# Exploring a minibinder for ribosomal protein bS6

The target was small ribosomal subunit protein bS6 from an unclassified member of candidate division Zixibacteria.

Target sequence: MRTYELTFILNPNLDEETVSAEIKKIEDQIKSLNGKVLEIQPLGLRSLTYEIKKHRQGNYITIYYEAEPGVSTQIENTMKLNESILRFLTIVLRPSEYTRKEKEEKETPQPESSE

Starting minibinder: GEEELREQLEELEGILRELKRLKRRLEEAPDSDEYRSTAENAILFVEDRRDDLREALRSGDFDAGFEKLKEIVEFARRAFRKIKRRAEEFLEAQ

Here is the predicted structure of the unmutated complex.
């Protein structure tokens, strides 16, 4: 199992329902390849200096997921064929580079706590 | 400000040079496809941001989307650090 940080840029003209559907497709593909989605961060629209696939803005989304080596390549191959995706970048993370899980109650980092 | 954008441009150009050097080293390494693909896509990403900064400086329009541009440059900087670390670890294991 490896942890991946996938950032991709969607066509800025997609409505919210379509954006959600595109994210869902990627989630479902990760799961169908026995991966696990850890977190999704919609980063929002950003300006582009010049047209990428005829667009001056892009909607940035980051997905953190765990999967076996090689799964990221399959996800990327699908993304290459998707006209709604303007750019993408996958980074393999060290385990320590993604640790924001709330599933266990180790020592809380908060020094003060309300009763 | 114009001065901040020029500093960011110099930083992105430095990052771009390092990414291109990493890509060349990875091209010579066996079984490097995943790392080469990351470097290639990162180069495109950083070039887009460099061109964004060049346009802002050329036009003199420092107000349009300045905060968003700063966020994007910071994202590129963080991504570069991760890519460099992973690529260098891979190359050292060769």
């Amino acid at each position: 199992m490896r942890t991946y940080e996938l950032t991709f840029i969607l066509n800025p003209n997609l409505d919210e329902e379509t954006v959600s559907a595109e994210i869902k497709k990627i989630e479902d593909q990760i799961k169908s390849l026995n991966g696990k989605v850890l977190e999704i961060q919609p980063l929002g629209l950003r300006s582009l200096t010049y047209e990428i696939k005829k667009h001056r803005q892009g909607n940035y989304i980051t997905i953190y997921y765990e999967a076996e080596p090689g799964v990221s390549t399959q996800i990327e191959n699908t993304m290459k064929l998707n006209e709604s995706i303007l750019r993408f970048l996958t980074i393999v993370l060290r385990p320590s580079e993604y640790t924001r899980k709330e599933k266990e109650e180790k020592e809380t980092p908060q020094p003060e706590s309300s009763e | 400000g114009e001065e901040e954008l020029r500093e960011q441009l110099e930083e992105l150009e430095g990052i771009l040079r390092e990414l291109k050097r990493l890509k060349r080293r990875l091209e010579e390494a066996p079984d490097s496809d995943e790392y080469r693909s990351t470097a290639e896509n990162a180069i495109l990403f950083v070039e887009d941001r460099r061109d964004d900064l060049r346009e802002a400086l050329r036009s003199g329009d420092f107000d349009a989307g300045f905060e968003k541009l700063k966020e994007i440059v910071e994202f590129a900087r963080r991504a570069f650090r991760k890519i460099k670390r992973r690529a260098e670890e891979f190359l050292e294991a060769q």

All structures and outcomes here came from computer prediction, and none was measured in an assay.

## Mutant 1: F45Y + D48E

The F45Y + D48E variant was predicted to engage the target far less strongly than its parent, the starting design. Binder Phe45 had rested against target Ile9 and Tyr60, while binder Asp48 formed a salt bridge with target Arg87. The added hydroxyl or longer acid may have fitted poorly, but no reliable pose emerged to distinguish them.

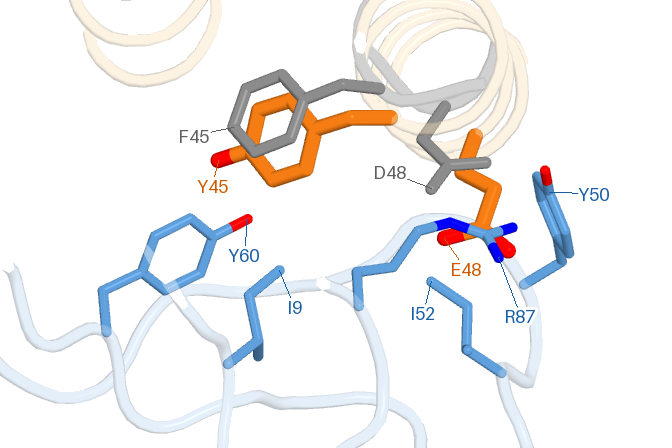
F45Y + D48E overlaid on the parent's pose near target Ile9, Tyr60 and Arg87, with old side chains gray, new ones orange and target residues blue. Each close-up shows one of several predicted models, with close polar atoms joined by dashes; a bond that most other predictions lack is treated as absent in the text.

## Mutant 2: L44E + F75T

With L44E + F75T, a large impairment of binding was predicted. Binder Leu44 had lain against target Arg87, and binder Phe75 against target Thr7. Both replacements removed hydrophobic surface, a plausible cost, though the mutant's placement was uncertain.

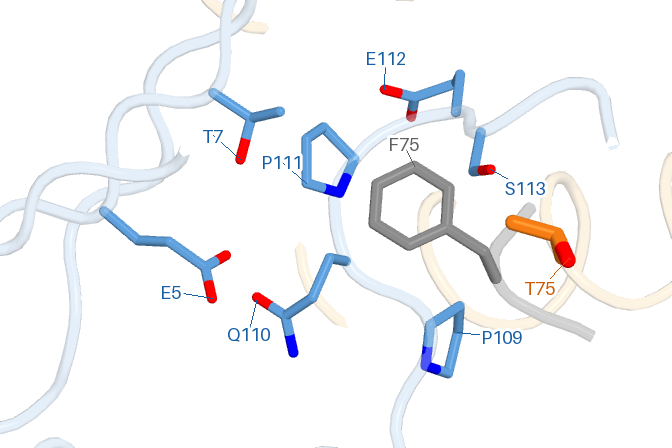
F75T beside target Glu5 and Thr7.

## Mutant 3: R49H + I72Y

Under R49H + I72Y, predicted affinity hardly moved. Binder Arg49 gave up its hydrogen bond to target Tyr60, binder Ile72's contact with target Arg46 disappeared, and both new rings only grazed Tyr60. Binder Phe45 traded Tyr60 for target Arg87, and binder Tyr35 reached target Val92, perhaps compensating. The parent stayed.

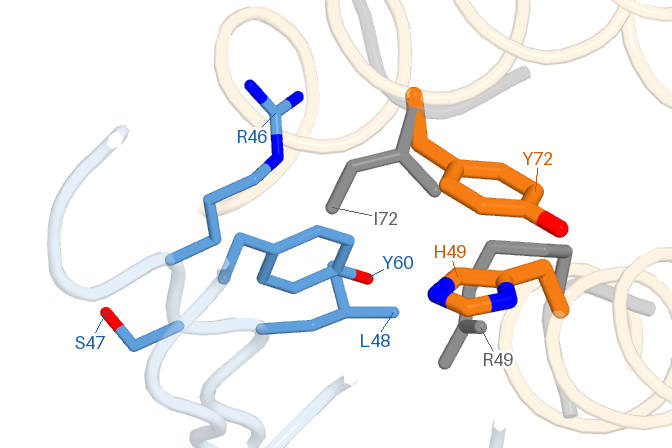
R49H + I72Y near target Arg46, Leu48 and Tyr60.

## Mutant 4: E34M + L44E

E34M + L44E gave a looser predicted binder than the parent, with no dependable pose. Methionine could not reproduce binder Glu34's salt bridge to target Arg2 and was a poor substitute in its hydrogen bond to target Ser72. Binder Leu44, beside target Arg87, was also replaced, so either change could have been responsible.

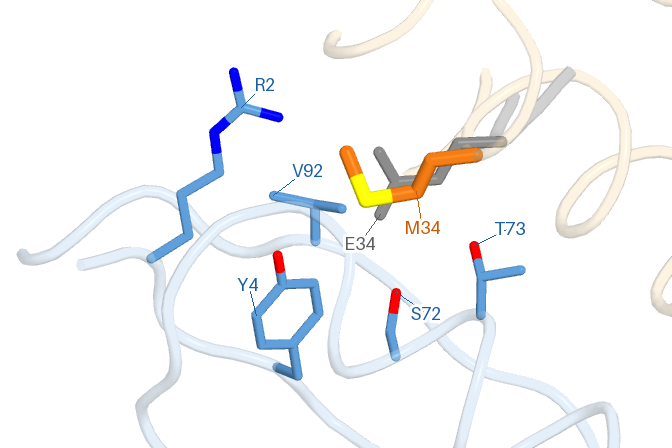
E34M near target Arg2, Tyr4 and Ser72.

## Mutant 5: E89F

The E89F variant was modelled as engaging the target far less strongly than the parent. Binder Glu89 had formed a salt bridge with target Arg94, which phenylalanine cannot do. The mutant had no trustworthy pose, but this lone replacement suggested that the charge pair mattered.

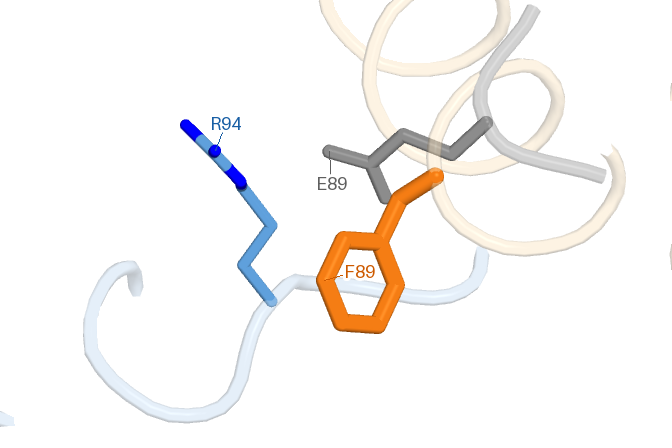
E89F beside target Arg94.

## Mutant 6: N41M + R85E

After N41M + R85E, predicted binding was impaired. Binder Asn41 had touched target Leu89, and binder Arg85 had leaned on target Arg94 despite their like charges. A greasier residue at the first site and an acid at the second looked sensible chemically. The mutant could not be placed reliably, and the loss went unexplained.

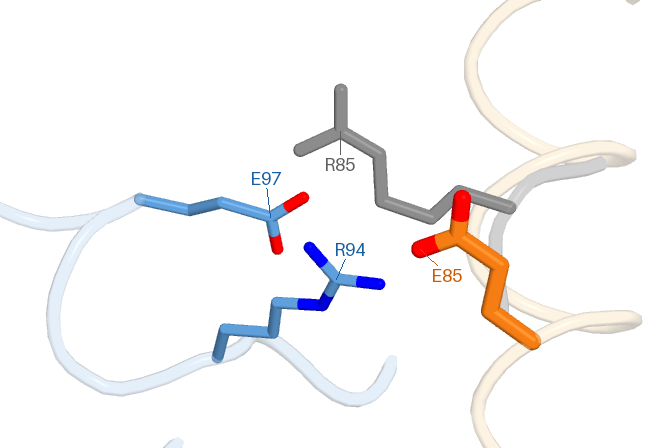
R85E near target Arg94 and Glu97.

## Mutant 7: A79Q

Under A79Q, predicted affinity moved sharply upward. Binder Ala79, on the third helix, had scarcely reached Leu89 and Ile91 on a target strand. The longer glutamine settled against both, probably filling spare room.

The pose shifted too. Binder Tyr35 and Thr38 gained packing against target Val92 and Thr90 respectively, while binder Arg49 lost its hydrogen bond to target Tyr60 and binder Arg86 left Val92. This mutant became the parent.

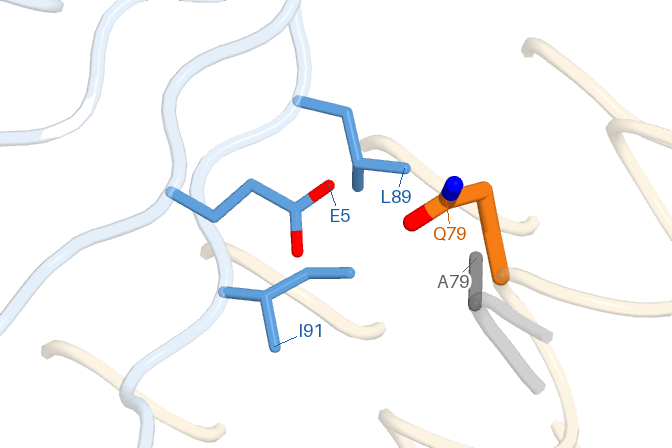
A79Q near target Glu5, Leu89 and Ile91.

## Mutant 8: T38S + F75W

T38S + F75W produced a tighter predicted binder than the parent. Binder Ser38 kept threonine's hydrogen bond to the backbone of target Thr90, though it shed the packing against Thr90 and Ile91. Binder Trp75 retained phenylalanine's contacts with target Thr7, Leu45 and Tyr60, but not Leu43.

Nearby, binder Leu44 and Phe45 gained contact with target Arg87, and Phe45 exchanged target Tyr60 for Phe88. This repacking may explain the gain, which could not be assigned to either replacement. Both were carried forward.

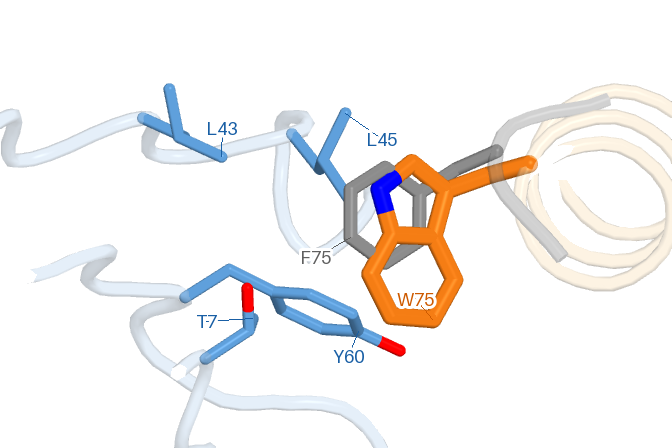
F75W among target Thr7, Leu43, Leu45 and Tyr60.

## Mutant 9: A42D + D52E

The A42D + D52E variant was expected to engage the target far less strongly than the parent. Binder Ala42 had only brushed target Leu89, as binder Asp52 had target Tyr50 and Arg56. Putting a charge beside the leucine may have been costly, but without a credible pose this remained a guess.

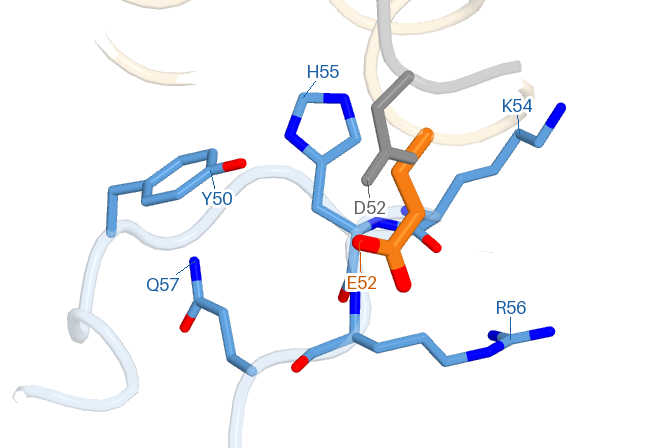
D52E overlaid on the parent's pose near target Tyr50, His55 and Arg56.

## Mutant 10: K82L

K82L had no net effect on predicted binding. Binder Lys82 had formed a salt bridge with target Glu5 and lain against target Ile91, whereas leucine made only glancing contact with target Ile91, Leu93 and Glu97. Binder Arg86 regained target Val92, and binder Trp75 lost target Leu45. The bridge appeared dispensable, and the parent was retained.

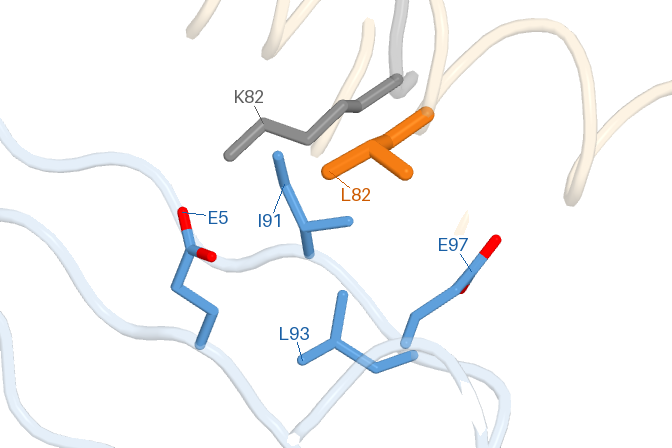
K82L near target Glu5, Ile91, Leu93 and Glu97.

## Mutant 11: S59N + K82L

Under S59N + K82L, computed affinity stayed about level. Neither serine nor asparagine at binder position 59 made lasting contact with the target. Binder Leu82 again gave up the bridge to target Glu5, and binder Arg86 again met target Val92, so S59N seemed to add nothing.

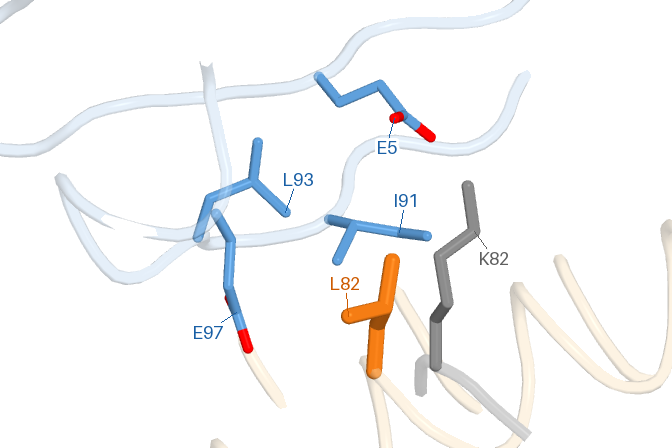
K82L with target Glu5, Ile91, Leu93 and Glu97.

## Mutant 12: E55A + K70R

E55A + K70R yielded about as tight a predicted binder as the parent. Neither binder position touched the target consistently, before or after, which probably explained the indifference. Binder Trp75 slipped away from target Leu45 at no evident cost, and the parent stayed.

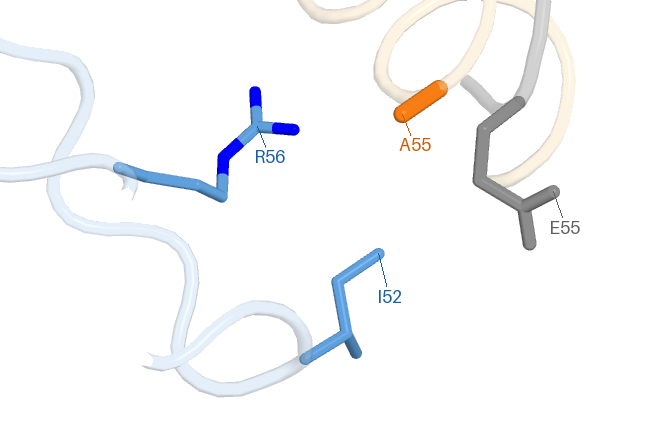
E55A near target Ile52 and Arg56.

## Mutant 13: D48N + D52N

The D48N + D52N variant was predicted to engage the target far less strongly than the parent. Binder Asp48 had paired with target Arg87 and touched Arg56, but neutral Asn48 only skimmed them. Binder Asn52 lay against target Thr49, where aspartate had grazed target Tyr50 and Arg56.

Binder Leu44, Ile72 and Trp75 lost target Arg87, Leu48 and Thr7 respectively. New contacts from binder Glu34 and Asp61 evidently did not compensate. The missing salt bridge was a likely contributor, though it was not tested alone.

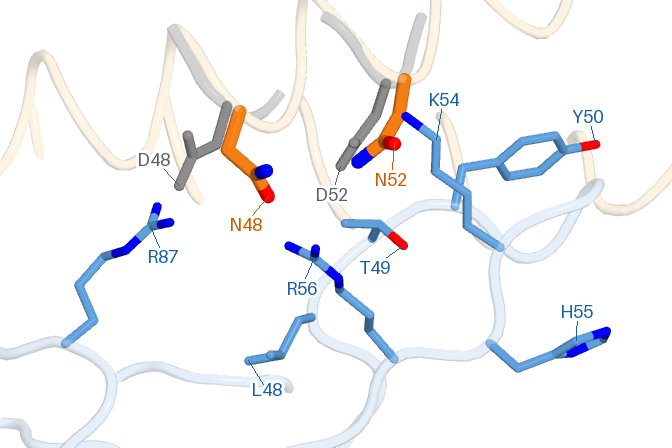
D48N + D52N near target Thr49, Tyr50, Arg56 and Arg87.

## Mutant 14: A76L + K82L

With A76L + K82L, predicted binding was enhanced. Binder Leu82 rested against target Glu97, and target Glu5, no longer paired with lysine, gained a salt bridge from binder Arg78 and a hydrogen bond from binder Gln79. Binder Arg86 met target Val92, while binder Arg85 escaped its like-charge encounter with target Arg94.

Since K82L alone had been neutral, A76L made the difference in this pairing. Yet binder position 76 had no persistent target contact before or after, so it may have acted indirectly, perhaps through helix packing. This mutant became the parent.

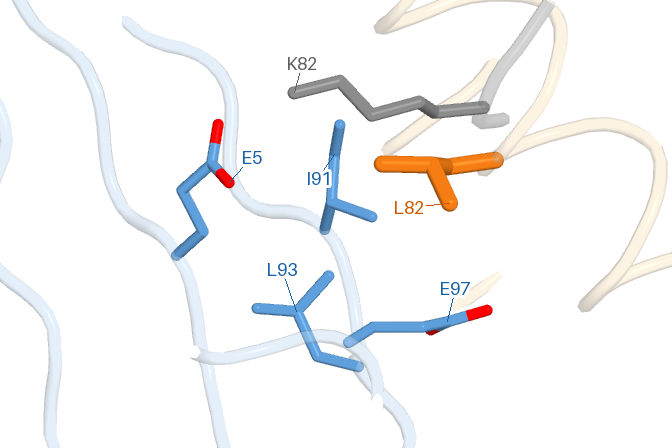
K82L alongside target Glu5, Ile91, Leu93 and Glu97.

## Mutant 15: R78L + E89Q

Under R78L + E89Q, predicted affinity fell steeply. Binder Leu78 lost touch with the target, ending arginine's salt bridge to target Glu5. Binder Gln89 held target Arg94 by a hydrogen bond in place of a salt bridge. Both lost charge pairs plausibly contributed, and a new contact between binder Glu34 and target Val92 did not rescue the mutant.

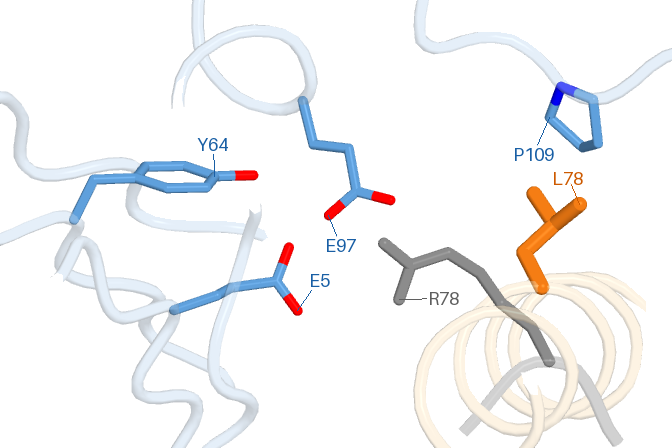
R78L near target Glu5, Tyr64 and Glu97.

## Mutant 16: I72V

I72V gave a binder modelled to be about as tight as the parent. Binder Val72 lay against target Leu48 as isoleucine had, and binder Asp52 picked up target Tyr50. The smaller hydrophobic side chain apparently sufficed, but it was not adopted.

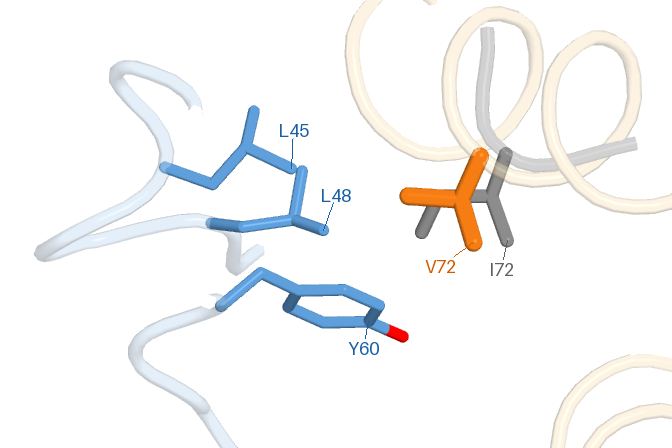
I72V near target Leu45, Leu48 and Tyr60.

## Mutant 17: F45D + Q79F

The F45D + Q79F variant was computed to engage the target far less strongly than the parent, and its pose was unresolved. Binder Phe45 had nestled among target Ile9, Arg87, Phe88 and Leu89, a largely hydrophobic setting for an aspartate. Phenylalanine at binder position 79 could not keep glutamine's hydrogen bond to target Glu5 and may have crowded target Leu89 and Ile91.

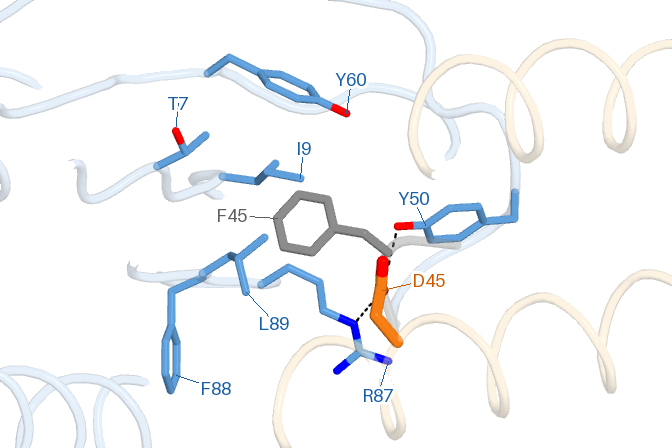
F45D among target Ile9, Arg87, Phe88 and Leu89.

## Mutant 18: E34Y + D52A

E34Y + D52A brought a large predicted impairment. Binder Glu34 had formed a salt bridge with target Arg2 and hydrogen bonds to target Tyr4, Ser72 and the Gly70 backbone. Tyrosine instead lay against target Tyr4, Thr90, Ile91 and Val92, and bonded to the Val92 backbone, which binder Arg86 no longer did.

Binder Ala52 touched target Tyr50, where aspartate had met target Ile52 and His55. The new packing seemed a poor exchange for the polar network, although either replacement could have hurt.

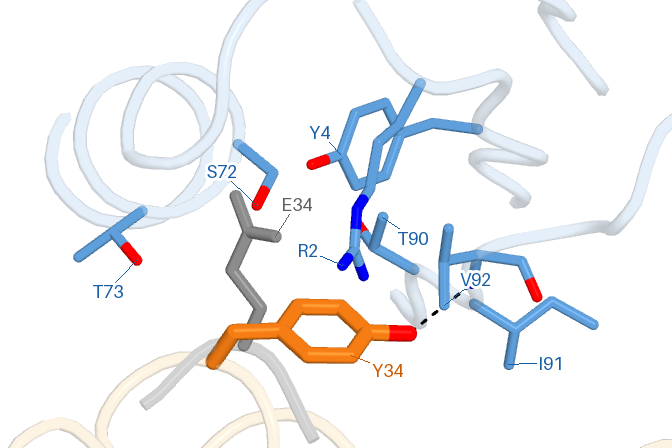
E34Y near target Arg2, Tyr4, Ser72 and Val92.

## What bS6 wants from a binder

The best design was mutant 14, carrying T38S + F75W + A76L + A79Q + K82L. It had a confidently modelled interface and was predicted to bind far better than the starting design.

Final minibinder: GEEELREQLEELEGILRELKRLKRRLEEAPDSDEYRSSAENAILFVEDRRDDLREALRSGDFDAGFEKLKEIVEWLRRQFRLIKRRAEEFLEAQ

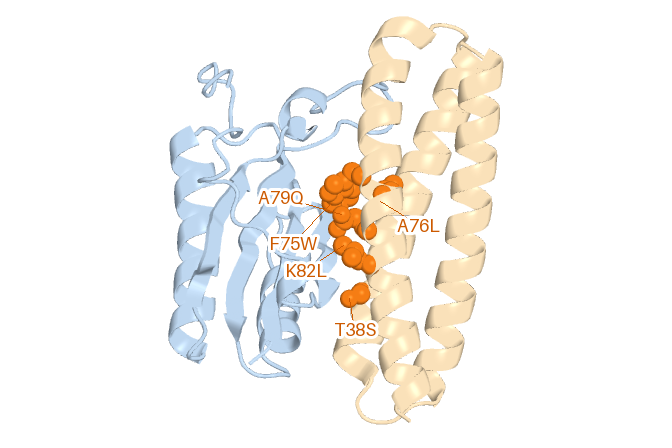
The final complex, with the target pale blue, the binder pale orange and side chains that differ from the start as orange spheres.

The predictions favored close packing of the binder's second and third helices on the target's strands. Binder Phe45 supplied an aromatic ring against target Ile9, Phe88 and Leu89, with binder Leu44 on target Arg87 and binder Trp75 on target Thr7. The clearest single gain was binder Gln79, long enough to reach target Leu89 and Ile91 and polar enough to bond with target Glu5. A small hydroxyl side chain at binder position 38 suited the backbone of target Thr90.

Around this core, the predictions favored complementary charges: binder Glu34, Asp48 and Glu89 facing target Arg2, Arg87 and Arg94 respectively, and binder Arg78 facing target Glu5. Leucine at binder position 82 helped only alongside Leu76. Binder position 72 accepted a smaller hydrophobic residue, and positions 55, 59 and 70 tolerated the changes tried.

The predictions argued against neutralizing those charges, lengthening Asp48, putting acids at binder positions 42, 44 or 45, or shrinking the ring at 75. Of these warnings, only the one for Glu89 rested on a single replacement; the others were inferred from paired changes.